Side chains at the interface of a minibinder and a KilA-N protein

The surface this binder covers is a mostly helical stretch of a bacterial KilA-N DNA-binding domain-containing protein, where leucines, isoleucines and tyrosines lie among charged side chains. The binder, 77 residues long, lays two helices against it. All structures and outcomes here are computed, so a change in binding is a prediction rather than a measurement.

Target sequence: MTNELIPIQIIENKIFIIRGKKVMIDSDLAQLYEVETRIVNQAIKRNLDRFPQNFMFQVNNEEWQNLRSQFVISSGNYGGRRYLPYVFTEHGVLMLATVLNSQKAIAVSVQIVNAFVKLREMALANKDLSKRVDEIERTLISYARENNTNIEEIFQQLAYLHDITKPKQIGFNAED

Starting binder: QDGDDAAQARMLARALRQLVALIEKYEREARRRIAALEADDDGDDDERAAQIAKYRRLLRTFRRDKRALRRAMRSLQ

Predicted starting complex, target first:
Amino acid sequence: MTNELIPIQIIENKIFIIRGKKVMIDSDLAQLYEVETRIVNQAIKRNLDRFPQNFMFQVNNEEWQNLRSQFVISSGNYGGRRYLPYVFTEHGVLMLATVLNSQKAIAVSVQIVNAFVKLREMALANKDLSKRVDEIERTLISYARENNTNIEEIFQQLAYLHDITKPKQIGFNAED
Amino acid sequence: QDGDDAAQARMLARALRQLVALIEKYEREARRRIAALEADDDGDDDERAAQIAKYRRLLRTFRRDKRALRRAMRSLQ
């Protein structure tokens, strides 16, 4: 009766960037894997040699405070205690599912990895895309000048695209 | 509200489709100019050949650009 797959948007909303890496927090993984966070911590402790720092690491106070301030609207009630969470990279997500060895964790881990891959492709496309758009603009303007065609259409079409591909302005009340 | 990346992806895909359409418009114009130059055997053959070569390089650039834009659109699905 309930759906068999977790909606990808739910998974994507639990992915953060720390130390330049896409990661997921231990309590969020426990929730998605339908296990208690205590069980996750026990599995890690019993298999610590399978979690090198590029699979899993503990955030520090500064990183945790920065993360919480960025998503204050989501009212993240992450742990209510002063436990600094562990975070897991794509490889750490897979390894945790393996050591838990449950049908649910294994199935969900595939969905989580697919979300990591999708976000990586979007980020790369946006960076390369902005450069590509600039190159295309130069090509179209050069053509229009050499052939005396209307250059204003080019500016109008590209202005919209530049607006949505540039980094967002993080300004208070600028868009009010 | 947490669909901010999804909304941006949809807006970006739409803008990319519009840019592909603009490139295709200029491709058609360039092909028409090549055809006109090929049909007109009057004048300086070297100048005409240089103009045709320029338009053909431009068409190759447009084709590459469309492939890159279409790849980006697929990755936003």
């Amino acid at each position: 009766m309930t759906n068999e797959l977790i909606p990808i948007q739910i998974i994507e909303n639990k992915i953060f960037i720390i130390r330049g890496k896409k990661v997921m927090i231990d309590s969020d993984l426990a929730q998605l894997y339908e296990v208690e966070t205590r069980i996750v911590n026990q599995a890690i402790k019993r298999n610590l040699d399978r979690f090198p720092q590029n699979f899993m690491f503990q955030v520090n106070n500064e990183e945790w405070q920065n993360l919480r301030s960025q998503f204050v609207i989501s009212s993240g009630n992450y742990g209510g205690r002063r436990y600094l969470p562990y975070v897991f990279t794509e490889h750490g997500v897979l390894m945790l599912a393996t050591v838990l060895n449950s049908q649910k964790a294994i199935a969900v881990s595939v969905q989580i990895v697919n979300a990591f891959v999708k976000l990586r492709e979007m980020a790369l496309a946006n960076k390369d895309l902005s450069k590509r758009v600039d190159e295309i603009e130069r090509t179209l303007i050069s053509y229009a000048r050499e052939n005396n065609t209307n250059i204003e259409e080019i500016f109008q079409q590209l202005a919209y695209l530049h607006d949505i591909t540039k980094p967002k302005q993080i300004g208070f009340n600028a868009e009010d | 509200q947490d669909g901010d990346d999804a909304a941006q992806a949809r807006m970006l895909a739409r803008a990319l489709r519009q840019l592909v359409a603009l490139i295709e418009k200029y491709e058609r114009e360039a092909r028409r100019r090549i055809a006109a130059l090929e049909a007109d055997d009057d004048g300086d053959d070297d100048e005409r050949a240089a103009q045709i070569a320029k338009y053909r390089r431009l068409l190759r650039t447009f084709r590459r650009d469309k492939r890159a834009l279409r790849r980006a659109m697929r990755s936003l699905q």

At the start, binder helix 1 runs from target Leu129, Tyr160 and Leu161 past Leu140 to Tyr143, while helix 2 follows the target from Arg132 to Asn147. Each candidate is made from, and compared with, the parent sequence, meaning the best design so far. Residues belong to the binder unless marked as the target's.

1. Tyr26 to Asn, in helix 1, underperforms in silico by a wide margin. The tyrosine lies against target Leu140, Tyr143 and Ile154, whereas the candidate has no reliable placement. A small polar amide probably cannot replace an aromatic ring on this hydrophobic patch.

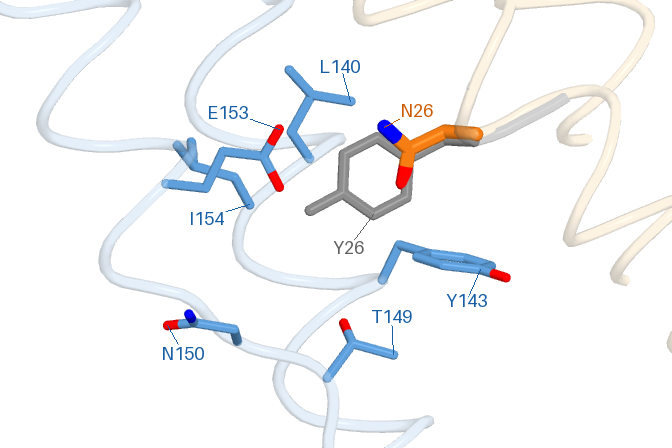
Tyr26 to Asn, with the old side chain in gray, the new one in orange and target residues, including Leu140, Tyr143 and Ile154, in blue. These views use one predicted model apiece and draw its polar contacts as dashes; some don't hold up in repeat predictions, and the text doesn't count them.

2. Ala15 to Tyr with Tyr26 to Ala underperforms the parent sequence. Ala15, in helix 1, sits against target Tyr160 and Leu161, and the new contacts are uncertain. Crowding at position 15, loss of the ring at 26, or both could be responsible.

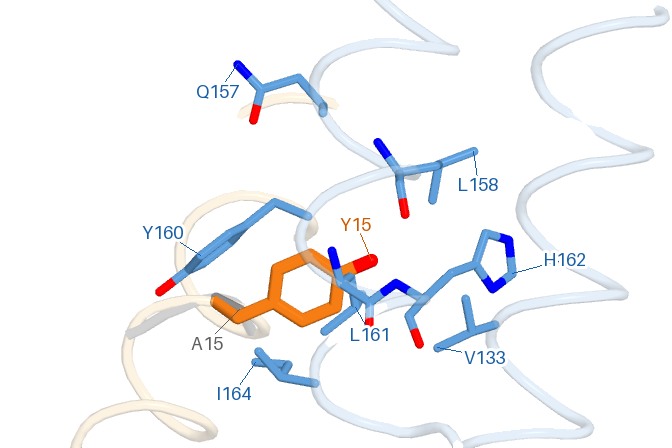
Ala15 to Tyr near target Tyr160 and Leu161.

3. Leu16 to Ala and Gln18 to Tyr, both in helix 1, underperform badly. Leu16 meets target Leu129 and Leu161, while Gln18 only grazes target Gln157. The candidate's position is unresolved, but shortening the leucine plausibly removes hydrophobic packing; the tyrosine's share is unknown.

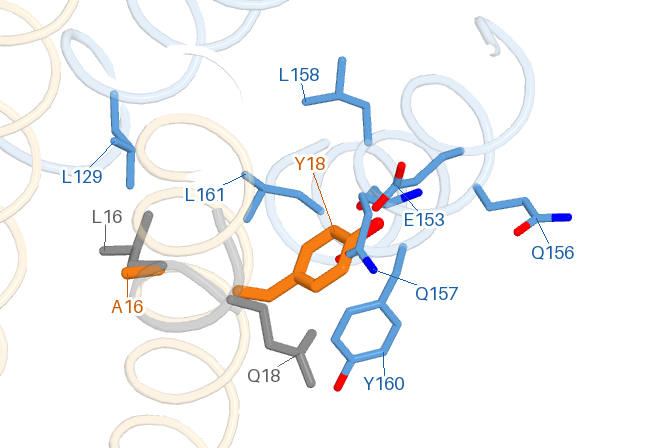
Gln18 to Tyr and Leu16 to Ala with target Leu129, Gln157 and Leu161.

4. Combining Asp4 to Ser, Asp5 to Arg and Leu69 to Tyr gives a candidate that greatly underperforms. Neither aspartate, early in helix 1, has a steady partner in this parent, while Leu69 in helix 2 rests on target Ile136. The bulkier tyrosine is therefore a suspect, though no dependable structure confirms it.

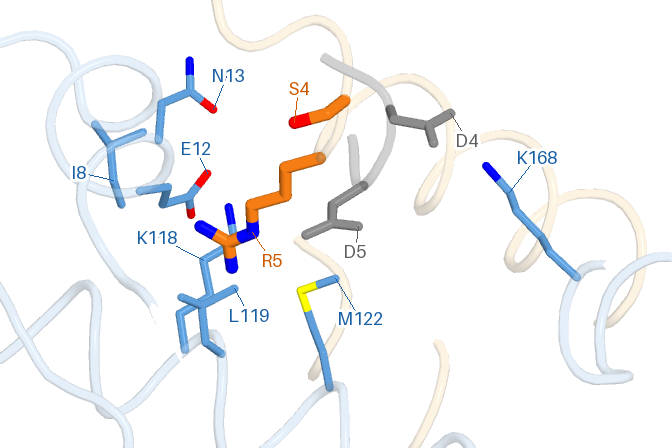
Asp4 to Ser and Asp5 to Arg near target Glu12, Lys118 and Met122.

5. Thr61 to Val, in helix 2, outperforms in silico and is carried forward. A methyl replaces a hydroxyl, yet both side chains only brush target Thr139, so the local contact does not explain the gain. Elsewhere, Leu12 picks up target Leu124 and Gln18 reaches target Ile17.

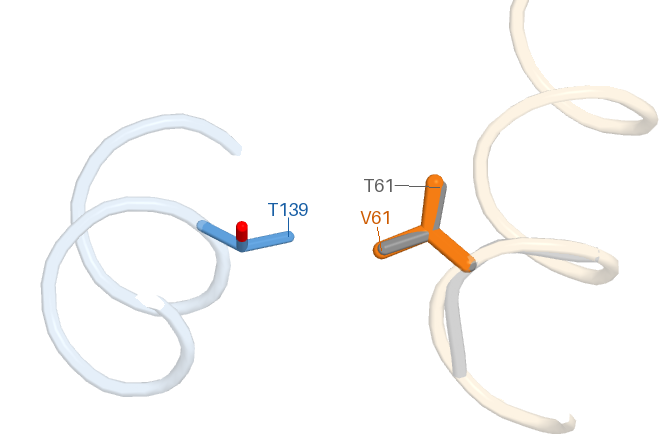
Thr61 to Val beside target Thr139.

6. Leu12 to Met with Ile23 to Leu underperforms the new parent sequence. In helix 1, Leu12 touches target Leu124, Leu129 and Ile164, and Ile23 touches target Ile136. Both substitutions stay hydrophobic, yet the binder cannot be placed with confidence, suggesting that shape matters at one or both sites.

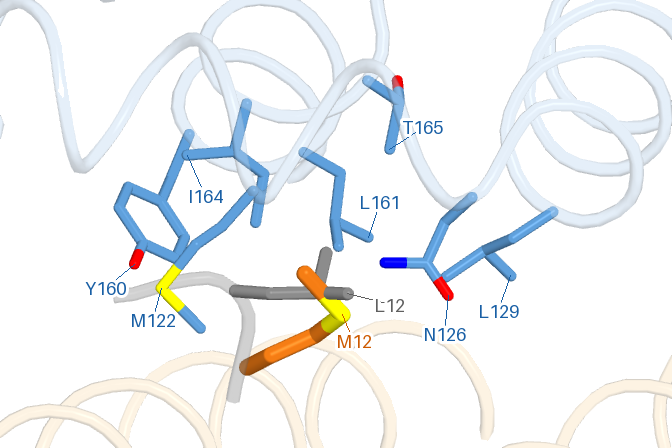
Leu12 to Met among target Leu129, Leu161 and Ile164.

7. Ala15 to Tyr, Arg17 to Gln and Lys25 to Gln together underperform. Position 15 leaves target Tyr160 and Leu161 for target Ile17, Lys22, Leu119 and Val133, with a hydrogen bond to target Glu137. Gln17 sits more fully against target Phe71. Position 25 trades its salt bridge with target Glu153 for contact with target Glu62 and a hydrogen bond to target Asn66. Met11 and Leu12 both lose packing, so the new contacts apparently fail to repay those displaced.

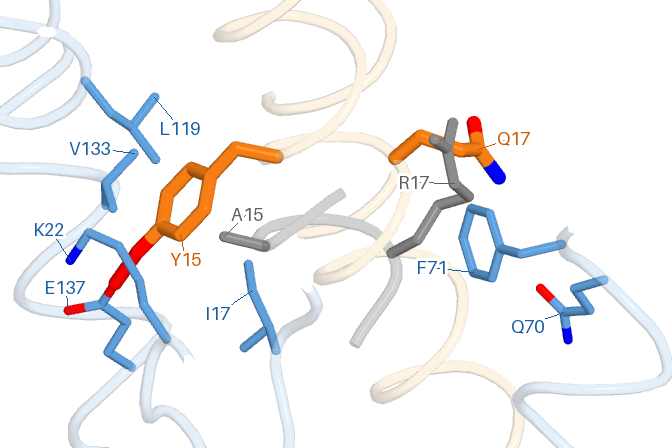
Ala15 to Tyr and Arg17 to Gln with target Ile17, Phe71, Val133 and Glu137.

8. With Arg10 to Gln, Leu22 to Ile and Glu29 to Ser, the candidate underperforms severely. Along the parent's helix 1, Arg10 pairs with target Glu12, Leu22 nestles among target Leu140, Glu153, Ile154 and Gln157, and Glu29 meets target Tyr143. No trustworthy arrangement emerges afterward. The lost charge pair or isoleucine's branching near the backbone could contribute.

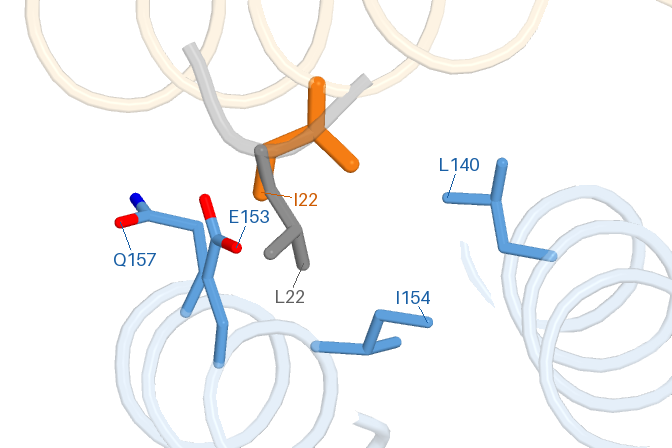
Leu22 to Ile amid target Leu140, Glu153, Ile154 and Gln157.

9. Met11 to Leu with Glu29 to His outperforms the parent sequence, and both are kept. Leu11 retains methionine's contacts with target Ile15, Ile17, Leu119 and Tyr160 and adds target Phe16 and Lys22. Where glutamate simply rests on target Tyr143, His29 also hydrogen bonds to it and reaches target Asn147 and Thr149. Gln8 gains target Leu119 and Ile164, while Arg33 loses packing against target Asn147. Leucine seems suited to its largely nonpolar site and histidine's polar ring to its mixed one, but the credit cannot be divided.

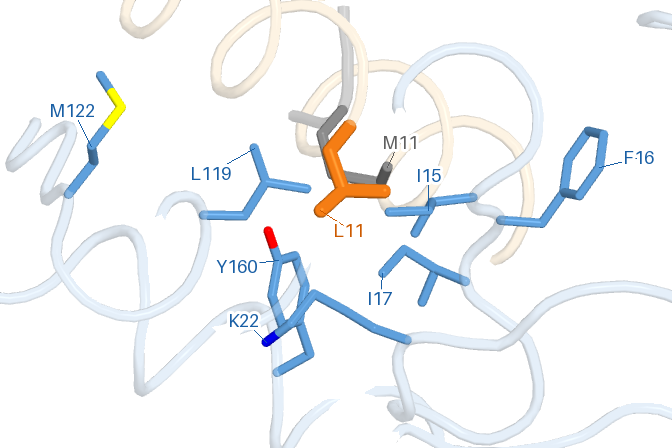
Met11 to Leu with target Ile15, Phe16, Ile17 and Tyr160.

10. Ala6 to Arg with Lys25 to Gln underperforms in silico. Position 6 has no lasting contact either way. Lys25 forms salt bridges with target Glu62 and Glu153, whereas neutral glutamine scarcely reaches the latter, and Gln8 loses target Ile164. Removing the positive charge between these acids is the likelier cause.

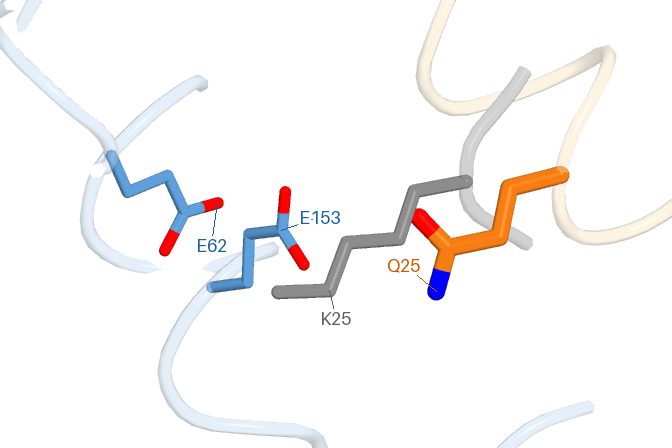
Lys25 to Gln near target Glu62 and Glu153.

11. Arg14 to Leu, Ala21 to Gln and Tyr55 to Phe jointly outperform, and all enter the parent sequence. Leu14 keeps contact with target Phe16 but gives up arginine's hydrogen bonds to the backbone of target Asn13 and Ile15. Gln21 hydrogen bonds to target Asn66, which alanine hardly reaches. In helix 2, Phe55 stays on target Tyr143 without the bond to target Asn147. The new amide bond partner and nonpolar packing may outweigh these losses, though no substitution is isolated.

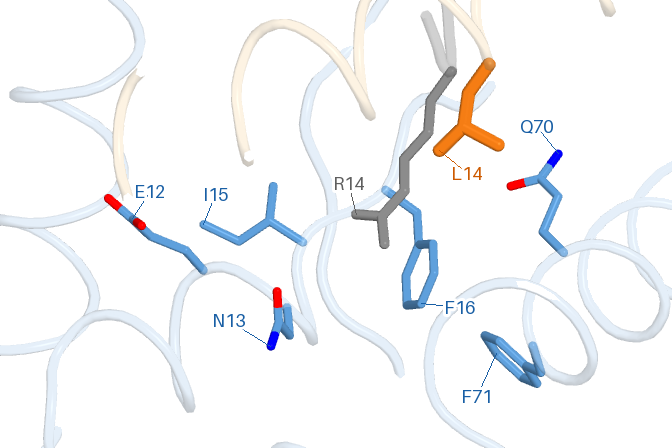
Arg14 to Leu beside target Asn13, Ile15 and Phe16.

12. Leu16 to Asp with Lys25 to Gln underperforms heavily. The complex is too uncertain to read, but aspartate would put a charge against nonpolar target Leu129 and Leu161, and glutamine would forfeit the salt bridges to target Glu62 and Glu153. Burying an unpaired charge is generally costly.

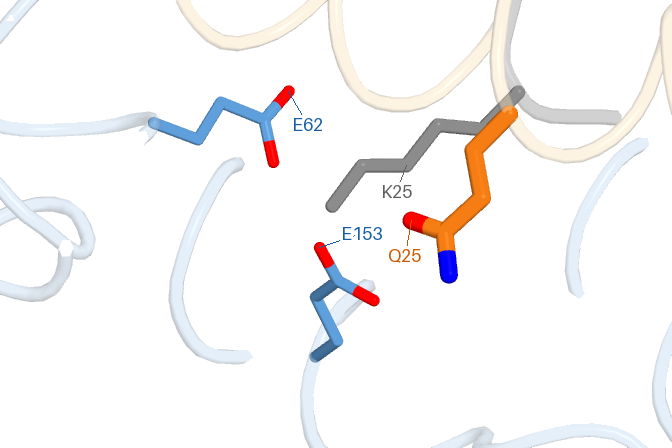
Lys25 to Gln with target Glu62 and Glu153.

13. The candidate carrying Gln18 to Phe and Asp65 to Met falls far short of its parent in silico. Gln18 by now hydrogen bonds to the backbone of target Ile17, which a phenyl ring cannot do, and Asp65 in helix 2 lies against target Ile136. Without a credible placement, either substitution could be at fault.

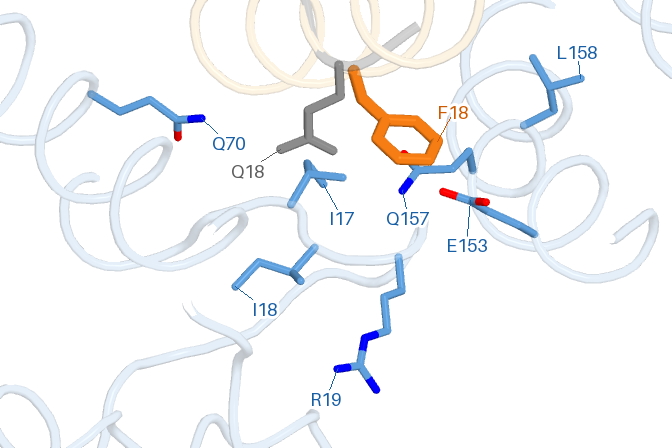
Gln18 to Phe near target Ile17, Arg19 and Gln157.

14. Ala7 to Arg with Ala15 to Tyr underperforms by a large margin. Ala7 touches target Glu12, and Ala15 still faces target Tyr160 and Leu161. Arginine could in principle pair with that glutamate, but the prediction yields no firm contacts for either new residue.

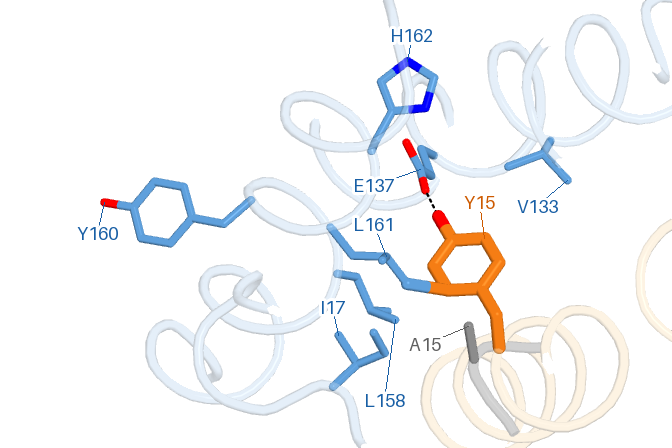
Ala15 to Tyr with target Val133, Tyr160 and Leu161.

15. Ala15 to Tyr alone strongly underperforms, so this substitution is enough to harm this parent. The binder again has no settled position. Alanine's methyl probably fits against target Tyr160 and Leu161 where a large ring cannot without disturbing its neighbors, consistent with the rearranged contacts of candidate 7.

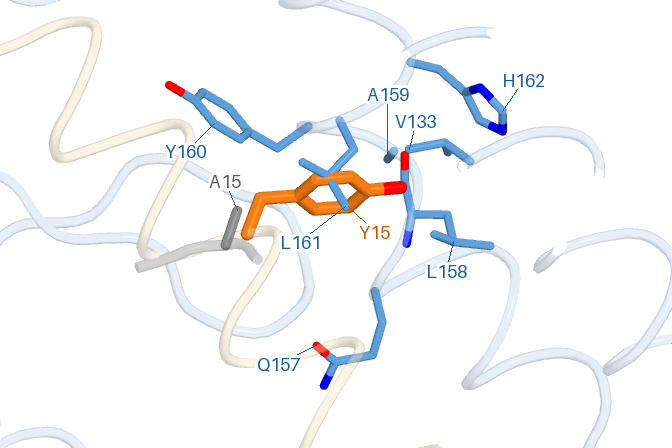
Ala15 to Tyr beside target Gln157, Tyr160 and Leu161.

16. Ala6 to Arg, Ala7 to Arg and Leu16 to Asp underperform sharply. In the parent, Ala6 has no steady partner, Ala7 meets target Glu12, and Leu16 covers target Leu129 and Leu161; the new contacts are indeterminate. The large losses here and in candidates 3 and 12 point to Leu16, although it never changes alone.

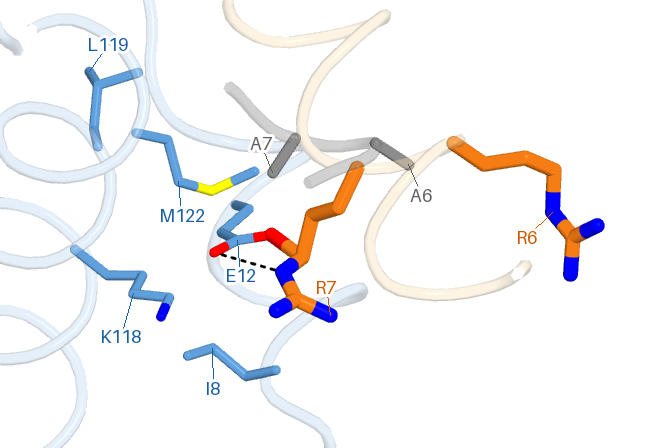
Ala7 to Arg and Ala6 to Arg near target Glu12, Lys118 and Met122.

17. Leu12 to Gln underperforms the parent sequence. Glutamine keeps target Ile164 but loses target Leu129, and nearby Gln8 loses packing with target Leu119, Leu124 and Ile164. Taken with the methionine in candidate 6, this suggests a preference for leucine's nonpolar character and perhaps its shape.

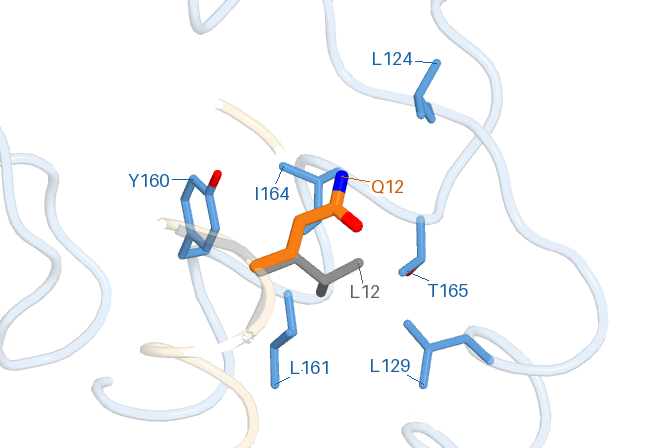
Leu12 to Gln among target Leu124, Leu129 and Ile164.

18. Leu14 to Tyr, Gln18 to Val and Gln21 to Met greatly underperform in silico. Position 14 moves from target Phe16 to target Gln70, Val18 touches target Gln157 instead of bonding to the backbone of target Ile17, and Met21 merely skims target Asn66. Gln8 also loses its bond to the backbone of target Met122. Losing these hydrogen bonds plausibly contributes, but the effects cannot be separated.

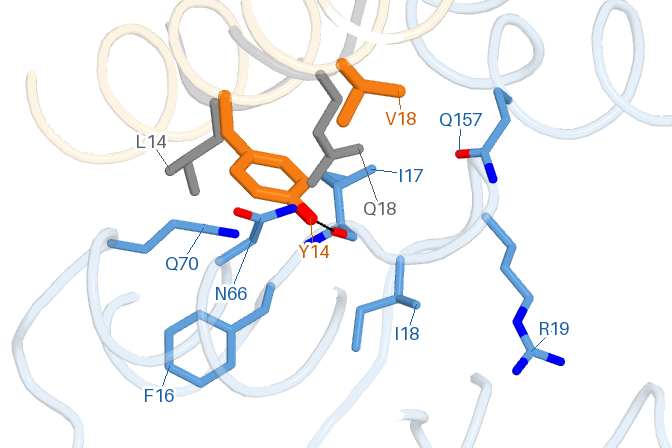
Leu14 to Tyr and Gln18 to Val with target Phe16, Ile17, Gln70 and Gln157.

The best design is candidate 11, which carries Met11 to Leu, Arg14 to Leu, Ala21 to Gln, Glu29 to His, Tyr55 to Phe and Thr61 to Val. It far outperforms the starting binder in silico, and its interface is predicted with confidence.

Final binder: QDGDDAAQARLLALALRQLVQLIEKYERHARRRIAALEADDDGDDDERAAQIAKFRRLLRVFRRDKRALRRAMRSLQ

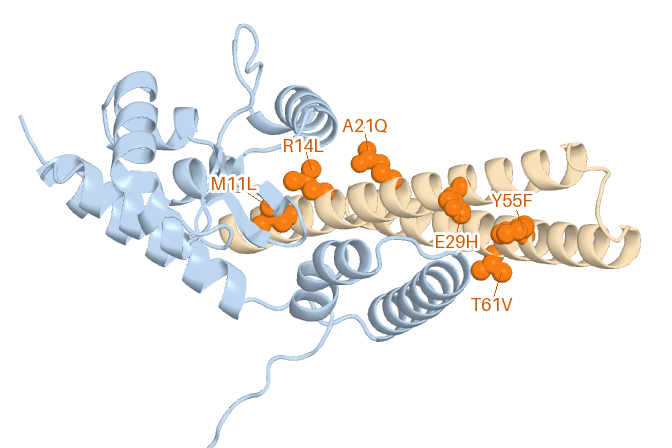
The whole final complex, with the target in pale blue, the binder in pale orange and side chains that differ from the start as orange spheres.

The predictions favor a closely fitted hydrophobic face on helix 1: leucines at 11 and 14 by target Phe16, leucines at 12 and 16 on target Leu129, a small alanine at 15, and Leu19, Leu22, Ile23 and aromatic Tyr26 over target Ile136, Leu140 and Ile154. Helix 2 extends this face with Phe55, Leu58, Phe62 and Leu69, and valine is preferred to threonine at 61. Single substitutions support the choices at 12, 15, 26 and 61; the rest depend on grouped substitutions or modelled contacts.

Around that face, the predictions favor polar side chains with definite partners: Gln18 for the backbone of target Ile17, Gln21 for target Asn66, positive Lys25 for target Glu62 and Glu153, and His29 for target Tyr143. They disfavor tyrosine's bulk at 15, a polar residue at 12 and loss of the ring at 26, and probably also a short or charged residue at 16, a neutral one at 25, and aromatic or nonpolar replacements at 18.